# Interface substitutions in a minibinder against a bacterial GrpB family protein

Target, a bacterial GrpB family protein: MSEEKQVRIIEVVPHNPRWKIGYEKEANKIYNIMQKEVIKIYHIGSTSIEGIYAKPIIDILVEVKDISNVDNYNEEMKSLGYIPKGEYGIRGRRFFLKGLYDRTHHVHIFEKGDSEIERHINFRDYMIEHKEEAKQYEELKKELALKFRYDIDSYCIGKDSFIKKIDEKAKIWAEEK

Starting minibinder, 76 residues: QPDPHAKESPDEYRERMSKMVLRLLEIKRENGALPEAEARRRLRENFKLLSPAAFAFAVDMLTDGDPYGFYPGYYH

Computed backbone of the complex, before any changes:
Amino acid sequence: MSEEKQVRIIEVVPHNPRWKIGYEKEANKIYNIMQKEVIKIYHIGSTSIEGIYAKPIIDILVEVKDISNVDNYNEEMKSLGYIPKGEYGIRGRRFFLKGLYDRTHHVHIFEKGDSEIERHINFRDYMIEHKEEAKQYEELKKELALKFRYDIDSYCIGKDSFIKKIDEKAKIWAEEK
Amino acid sequence: QPDPHAKESPDEYRERMSKMVLRLLEIKRENGALPEAEARRRLRENFKLLSPAAFAFAVDMLTDGDPYGFYPGYYH
């Protein structure tokens, strides 16, 4: 009888070297769908940062020539198991998610020149180069995952100020290189 | 007179959306998921000049329209 309400379980796990392989396989599938539009595909997010705990959700950034053409590929992305979400809160993005409570992948598509591309890459590269801050982020995530195991909203709220600080530092750091 | 958000920089847009998202999450934490009509009413009263896509996103946040949701402004 129960309308079982499935919720995401918040679990952060040690870095898994197979995430890079999983990224590469999925990136290839996306490339095969959209190659006319694709400029470059990147592994982003915490699963791209060696040595830190992360939720096991692979984040993929796709840089394209013309974001308006991406909508033409929504049916092919659905055939890979993705749900198209449009901008979903970030202007100029096309966002796709795979999985429901068992989320496995997020795909973020941006047009060449969109500053969101640099923001995501700078965050990744900054954390790779700044191991003490990467460790602080890992410890924060482990604490939040224990406290909010079934509450993704509170988990995300708890990360907000730290992420904003790192985004700003990463932007300045990247500009000075 | 130009819309004050019409030429918003990417950073200004991100800041505005970030503040909205945090406020929406607070509302949801305090009240639970809202009925759609109530969510739309609160959004029209409290958040001006949302694009149709941003408005639909905000409705999803307040109604648990995507209960497996993603916090979009600061994904990392």

The site on the target comprised a loop running from Glu87 to Arg91, strands bearing Asp59, His106 and His108, and a helical face from Ile152 to Asp167, together with the basic residues Arg8, Lys55, Arg103 and Arg119. The binder met it mainly through helices 1, 3 and 4 and its C-terminal tail.

All structures and binding effects described here, however plausible, were computed rather than measured. Each mutant was made from, and compared with, the best design up to that point, termed the incumbent.

## The helical contact surface

R29I+F57W+F70Y was predicted to be strongly affinity-reducing and was discarded. In the starting binder, Phe57 lay against target Tyr88 and Gly89, Phe70 lay against target His106, and Arg29 had no stable partner. The mutant could not be placed reliably on the target. The enlarged aromatic side chains may have crowded the interface, but no single substitution could be blamed.

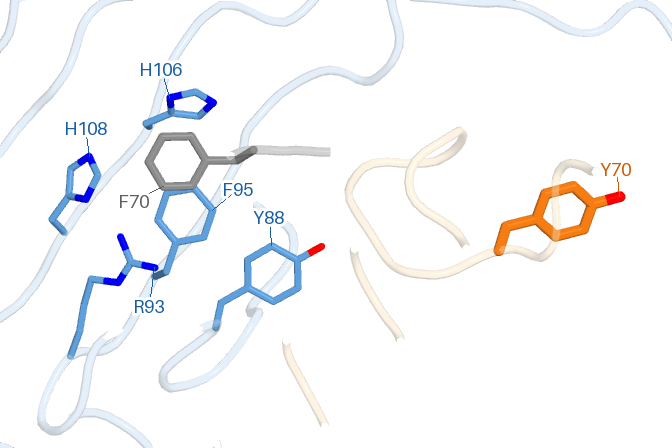
F70Y, laid onto the earlier design's pose near target Tyr88, Phe95 and His106, with the old side chain in gray, the new in orange and target residues in blue. Only one of the repeated predictions is pictured each time, with dashes for its possible hydrogen bonds; the text goes by what most predictions agree on, which may be fewer bonds.

K28R left the binder holding the target about as tightly as before in the model, and was not retained. Lysine and arginine at this helix 1 position both formed a salt bridge with target Asp153, suggesting that either positive group sufficed.

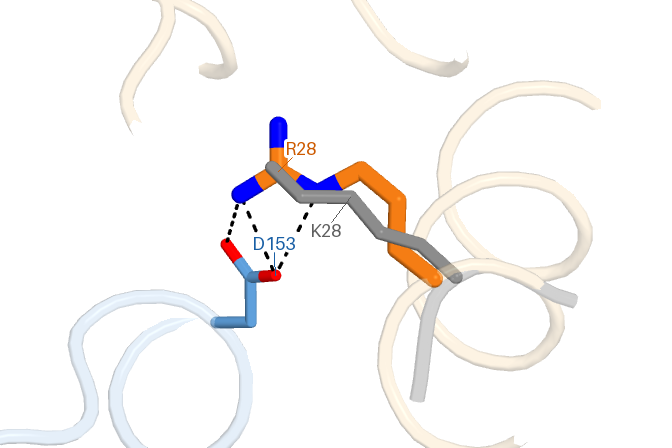
K28R beside target Asp153.

The predicted binding of Y71R was judged equivalent to that of the incumbent, which stayed in place. Like the tyrosine it replaced in helix 4, the arginine rested against target Cys156, presumably using its long aliphatic stem in place of the ring. Binder Tyr68 lost contact with target Arg8 at no evident cost.

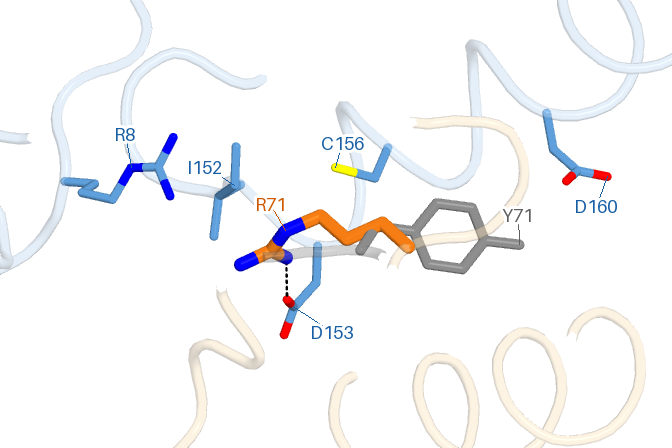
Y71R with target Ile152, Asp153, Cys156 and Asp160.

F57H gave a loss of predicted affinity and was rejected. Phe57, in binder helix 3, had covered both Tyr88 and Gly89 of the target, whereas histidine reached only Tyr88. The smaller, more polar ring probably fitted this loop less well. Binder Tyr68 also left target Arg8, and new contacts from binder Pro67 and Gly69 to target Tyr101 and Tyr88, respectively, did not compensate.

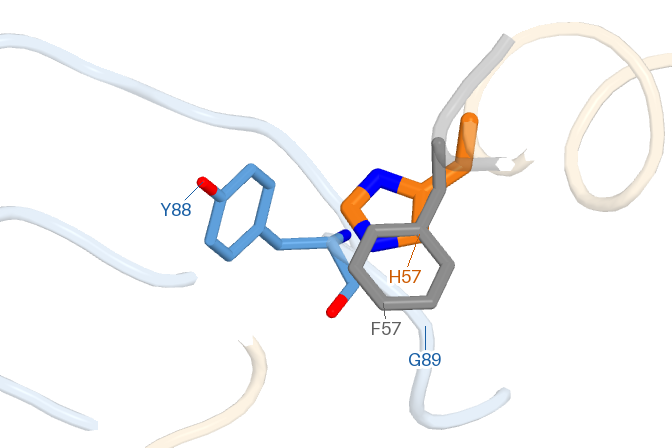
F57H beside target Tyr88 and Gly89.

F70S was classed as affinity-neutral in the prediction and was not kept. In helix 4, the phenylalanine's contact with target His106 gave way to a serine contact with target Tyr88, while binder His76 lost its hydrogen bond to target Arg119. A ring at position 70 thus appeared dispensable in this background.

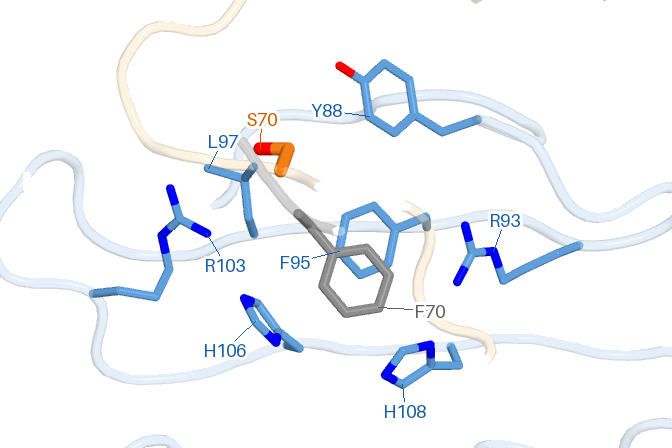
F70S among target Tyr88, Arg93, Phe95 and His106.

## The tail and helix 4

Y75S made the modelled binder stick more tightly, and this mutant became the incumbent. Tyr75 in the tail had lain against target Asp59 and His108; serine instead hydrogen-bonded to Asp160 and touched Ile163 on the target's helical face. Binder Asp66 gained a salt bridge with target Arg8 and contact with Ile152, binder Pro67 met target Cys156, and binder Tyr68 left Arg8. The small polar side chain may therefore have let the binder settle differently across the site.

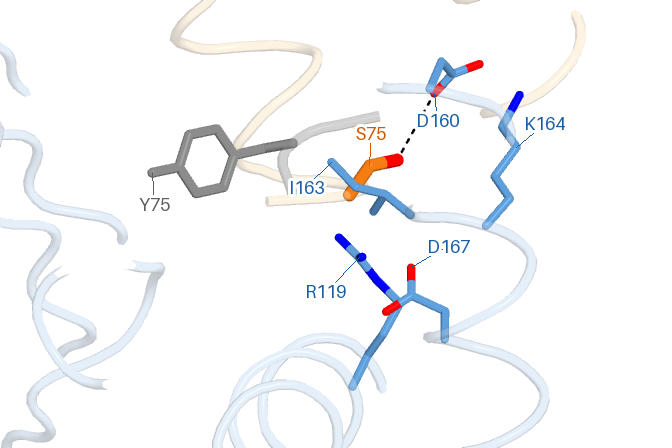
Y75S, with the old binder laid onto the new pose, near target Asp160, Ile163 and Lys164.

Set against the new incumbent, Y68D was predicted to bind better and was carried forward. Tyr68 in helix 4 had by then lain among target Lys55, Ile57, His106, Ile152 and Cys156. Aspartate kept the last three contacts and formed salt bridges with target Arg8 and Lys55. A carboxylate probably complemented this basic patch better than a neutral ring did. Nearby, target Tyr88 exchanged a hydrogen bond from binder Asp60 for contact with binder Met61.

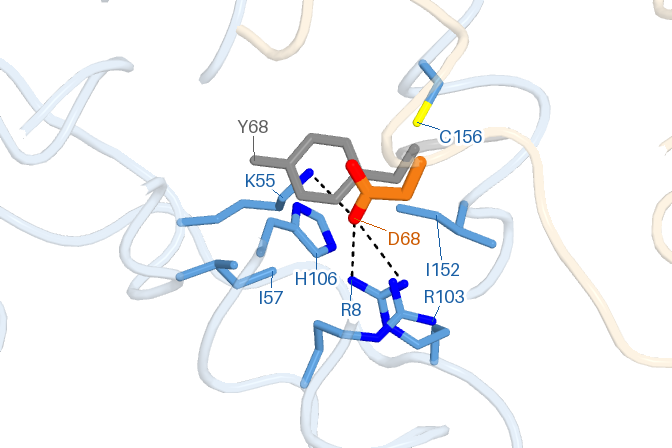
Y68D with target Arg8, Lys55, His106, Ile152 and Cys156.

## Contacts with the Tyr88 loop and the Asp153 helix of the target

F57V lowered predicted affinity, so Phe57 was retained. Valine touched target Tyr88 but not Gly89, and binder Met17 lost its contact with Gly89 as well. Binder Tyr71 and Pro72 also parted from target Ile157 and Ile163, respectively. Since both a polar ring and a small hydrophobic group had fallen short, the position seemed to need the broad nonpolar face of phenylalanine.

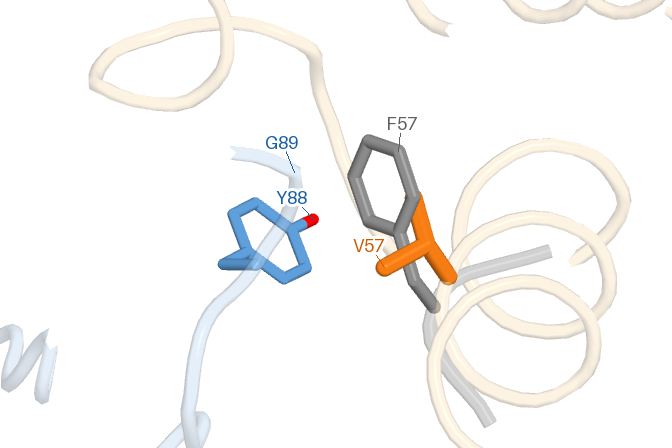
F57V beside target Tyr88 and Gly89.

Y13H+L25I+P67A was computed to be affinity-neutral and was not adopted. In binder helix 1, histidine preserved the tyrosine's contact with target Arg91, and isoleucine preserved the leucine's contacts with target Asp153 and Ile157. In helix 4, Ala67 stayed against target Asp153 and gained a backbone hydrogen bond to it, but lost target Cys156. Largely conserved contacts were consistent with the result, although opposing effects could have cancelled.

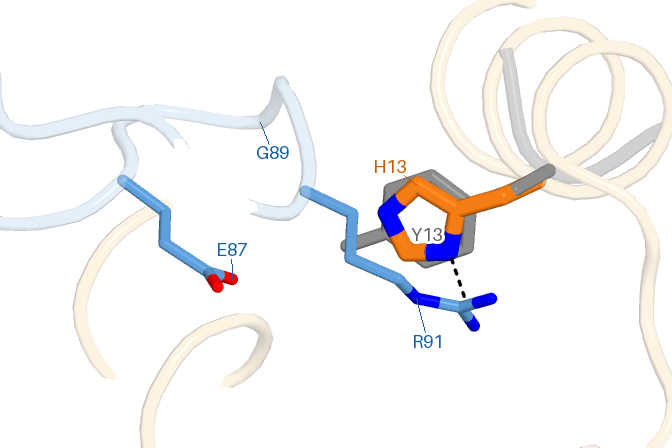
Y13H near target Glu87, Gly89 and Arg91.

With P67A alone, the binder was expected to stick much as before, and the incumbent stood. Alanine, which has the amide hydrogen that proline lacks, again traded contact with target Cys156 for a backbone hydrogen bond to target Asp153. Any benefit may have been offset elsewhere: Asp153 lost its salt bridge with binder Lys28 and came close to the like charge of binder Asp66.

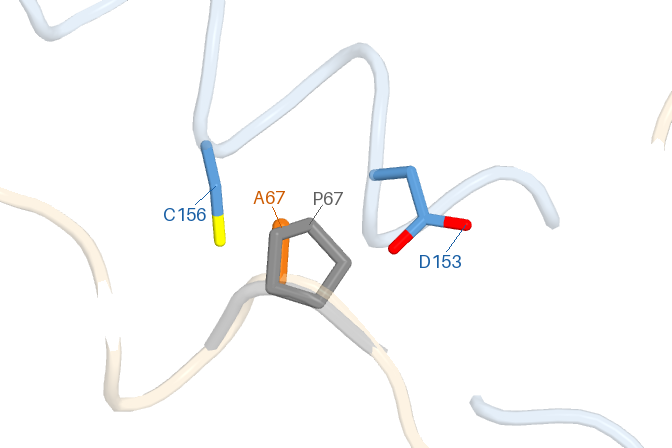
P67A beside target Asp153 and Cys156.

Y13H+P67A+P72A was judged better than the incumbent in predicted binding, and all three substitutions were carried forward. Binder His13 kept the contact with target Arg91 and added a hydrogen bond, while Ala67 again bonded through its backbone to target Asp153. Pro72 in helix 4 had rested on target Lys159, Asp160 and Ile163, whereas alanine only grazed target Asp59, His106, His108 and His120. Binder Arg14 gained a salt bridge with target Asp167.

The earlier neutral results with Y13H and P67A pointed toward a role for P72A, perhaps in letting helix 4 reposition. It was not tested alone, however, and the gain may have required the combination.

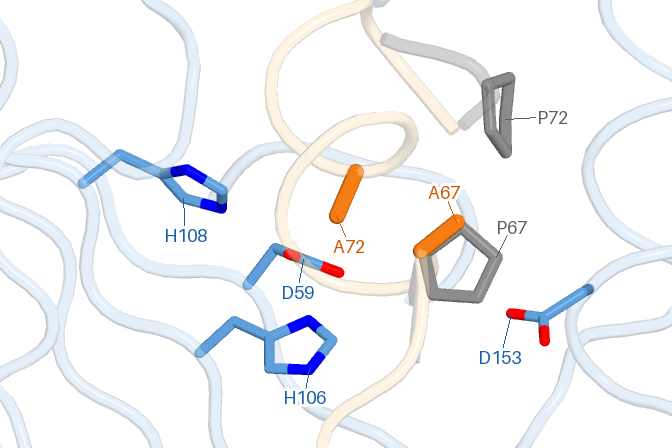
P72A and P67A, with the old binder laid onto the new pose, near target Asp59, His106, His108 and Asp153.

## Polar contacts in and around helix 4

D68A brought a loss of predicted affinity and was rejected. In the incumbent, Asp68 formed salt bridges with target Arg8, Lys55 and Arg103 and touched Ile152 and Cys156; alanine kept only the Ile152 contact. Binder Arg14 and Glu15 also lost salt bridges to the target. Aspartate had now outranked both a larger and a smaller neutral residue, which supported charge as the deciding property.

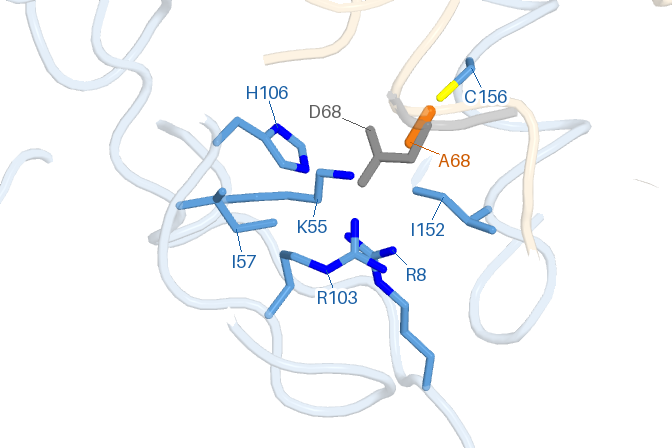
D68A with target Arg8, Lys55, Arg103 and Ile152.

The prediction for H76N was affinity-neutral, and histidine was kept. At the tip of the tail, His76 had lain against target Lys159 and hydrogen-bonded to it. Asparagine bonded instead to target Ser46 and Asp59, apparently exchanging one set of polar contacts for another of similar worth.

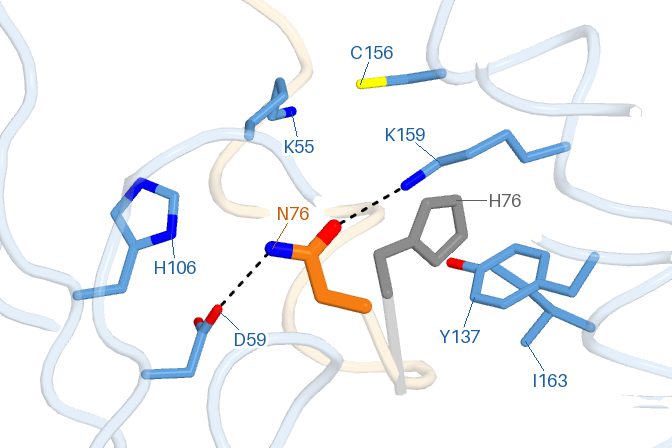
H76N near target Lys55, Asp59 and Lys159.

E8D+D66P+A72E made the binder stick less tightly in the model and was discarded. In the binder's loops, the shorter Asp8 kept a backbone hydrogen bond to target Arg91 but lost the salt bridge, and Pro66 kept one to target Tyr88 but lost the bridges to Arg8 and Arg103. Binder Glu72, unlike the loosely engaged alanine, paired with target Lys55 and Lys159, yet it also approached the like-charged Asp59. Lost ion pairs and repulsion may have outweighed the gains, though the substitutions were not separated.

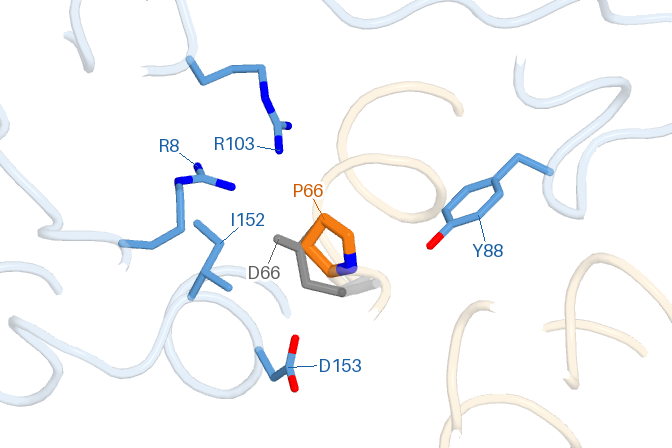
D66P with target Arg8, Tyr88, Arg103 and Ile152.

L25I+D60S+H76Q was rated equivalent to the incumbent in computed binding and did not replace it. Binder Ile25 again matched leucine against target Asp153 and Ile157. In helix 3, Ser60 made a hydrogen bond to target Lys85 in place of the aspartate's salt bridge and lost target Tyr88. Binder Gln76 left target Lys159 for Gly45, with backbone hydrogen bonds to Ser46 and Tyr137. New bonds from binder Arg29 to target Asp151 and Ser154 may have helped balance the losses.

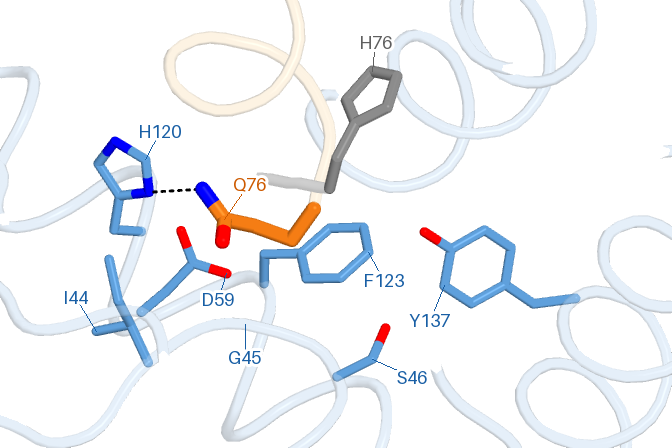
H76Q near target Gly45, Ser46 and Tyr137.

D60N+D66L+A67Q gave a large loss of predicted affinity and was rejected. Binder Asn60 only brushed target Lys85 and Tyr88, to which the aspartate had bonded. Binder Leu66 lay against target Leu100 and Tyr101, giving up the salt bridges with Arg8 and Arg103, and binder Gln67 lost the backbone hydrogen bond to target Asp153. Even the unchanged Asp68 parted from target Lys55 and Ile152. Removing carboxylates that faced basic residues plausibly unseated this region, but the share of each substitution was unresolved.

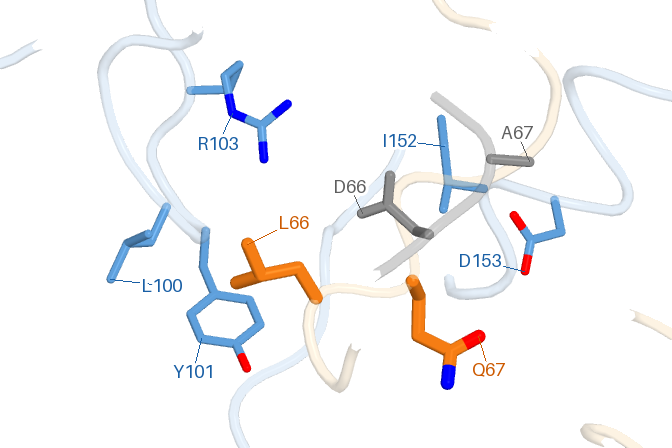
D66L and A67Q, with the old binder laid onto the new pose, near target Leu100, Tyr101, Arg103 and Asp153.

## The whole interface

The best design of the series carried Y13H+P67A+Y68D+P72A+Y75S. It was predicted to bind far better than the start, and its interface was modelled with confidence.

Its sequence was: QPDPHAKESPDEHRERMSKMVLRLLEIKRENGALPEAEARRRLRENFKLLSPAAFAFAVDMLTDGDADGFYAGYSH

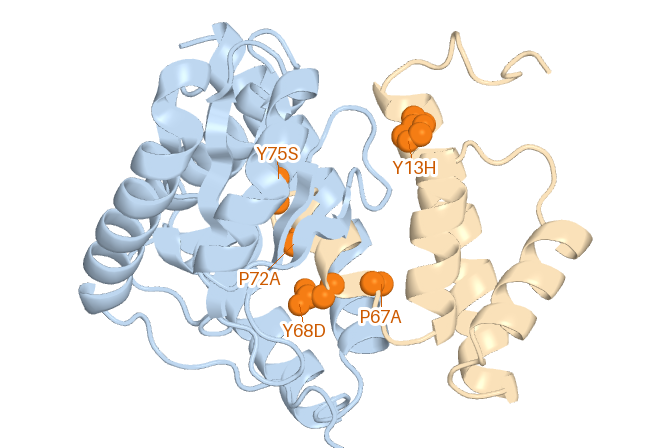
The whole complex, with the target in pale blue, the binder in pale orange and the side chains that differ from the start as orange spheres.

The predictions favored acidic binder residues facing target Arg8, Lys55 and Arg103. The evidence was direct for Asp68, and came only from combined substitutions for Asp66. They also favored phenylalanine at binder position 57, spanning target Tyr88 and Gly89, and a small polar serine over tyrosine at 75. Alanines at 67 and 72 were preferred as a set with His13.

There was latitude at binder positions 28, 70, 71 and 76 and, within combinations, for isoleucine at 25 and serine at 60; a new contact there did not in itself mean tighter predicted binding. The changes to avoid, according to the predictions, were a smaller or more polar side chain at 57, loss of the negative charge at 68, combinations that removed Asp66, and the joint enlargement of the rings at 57 and 70 alongside R29I.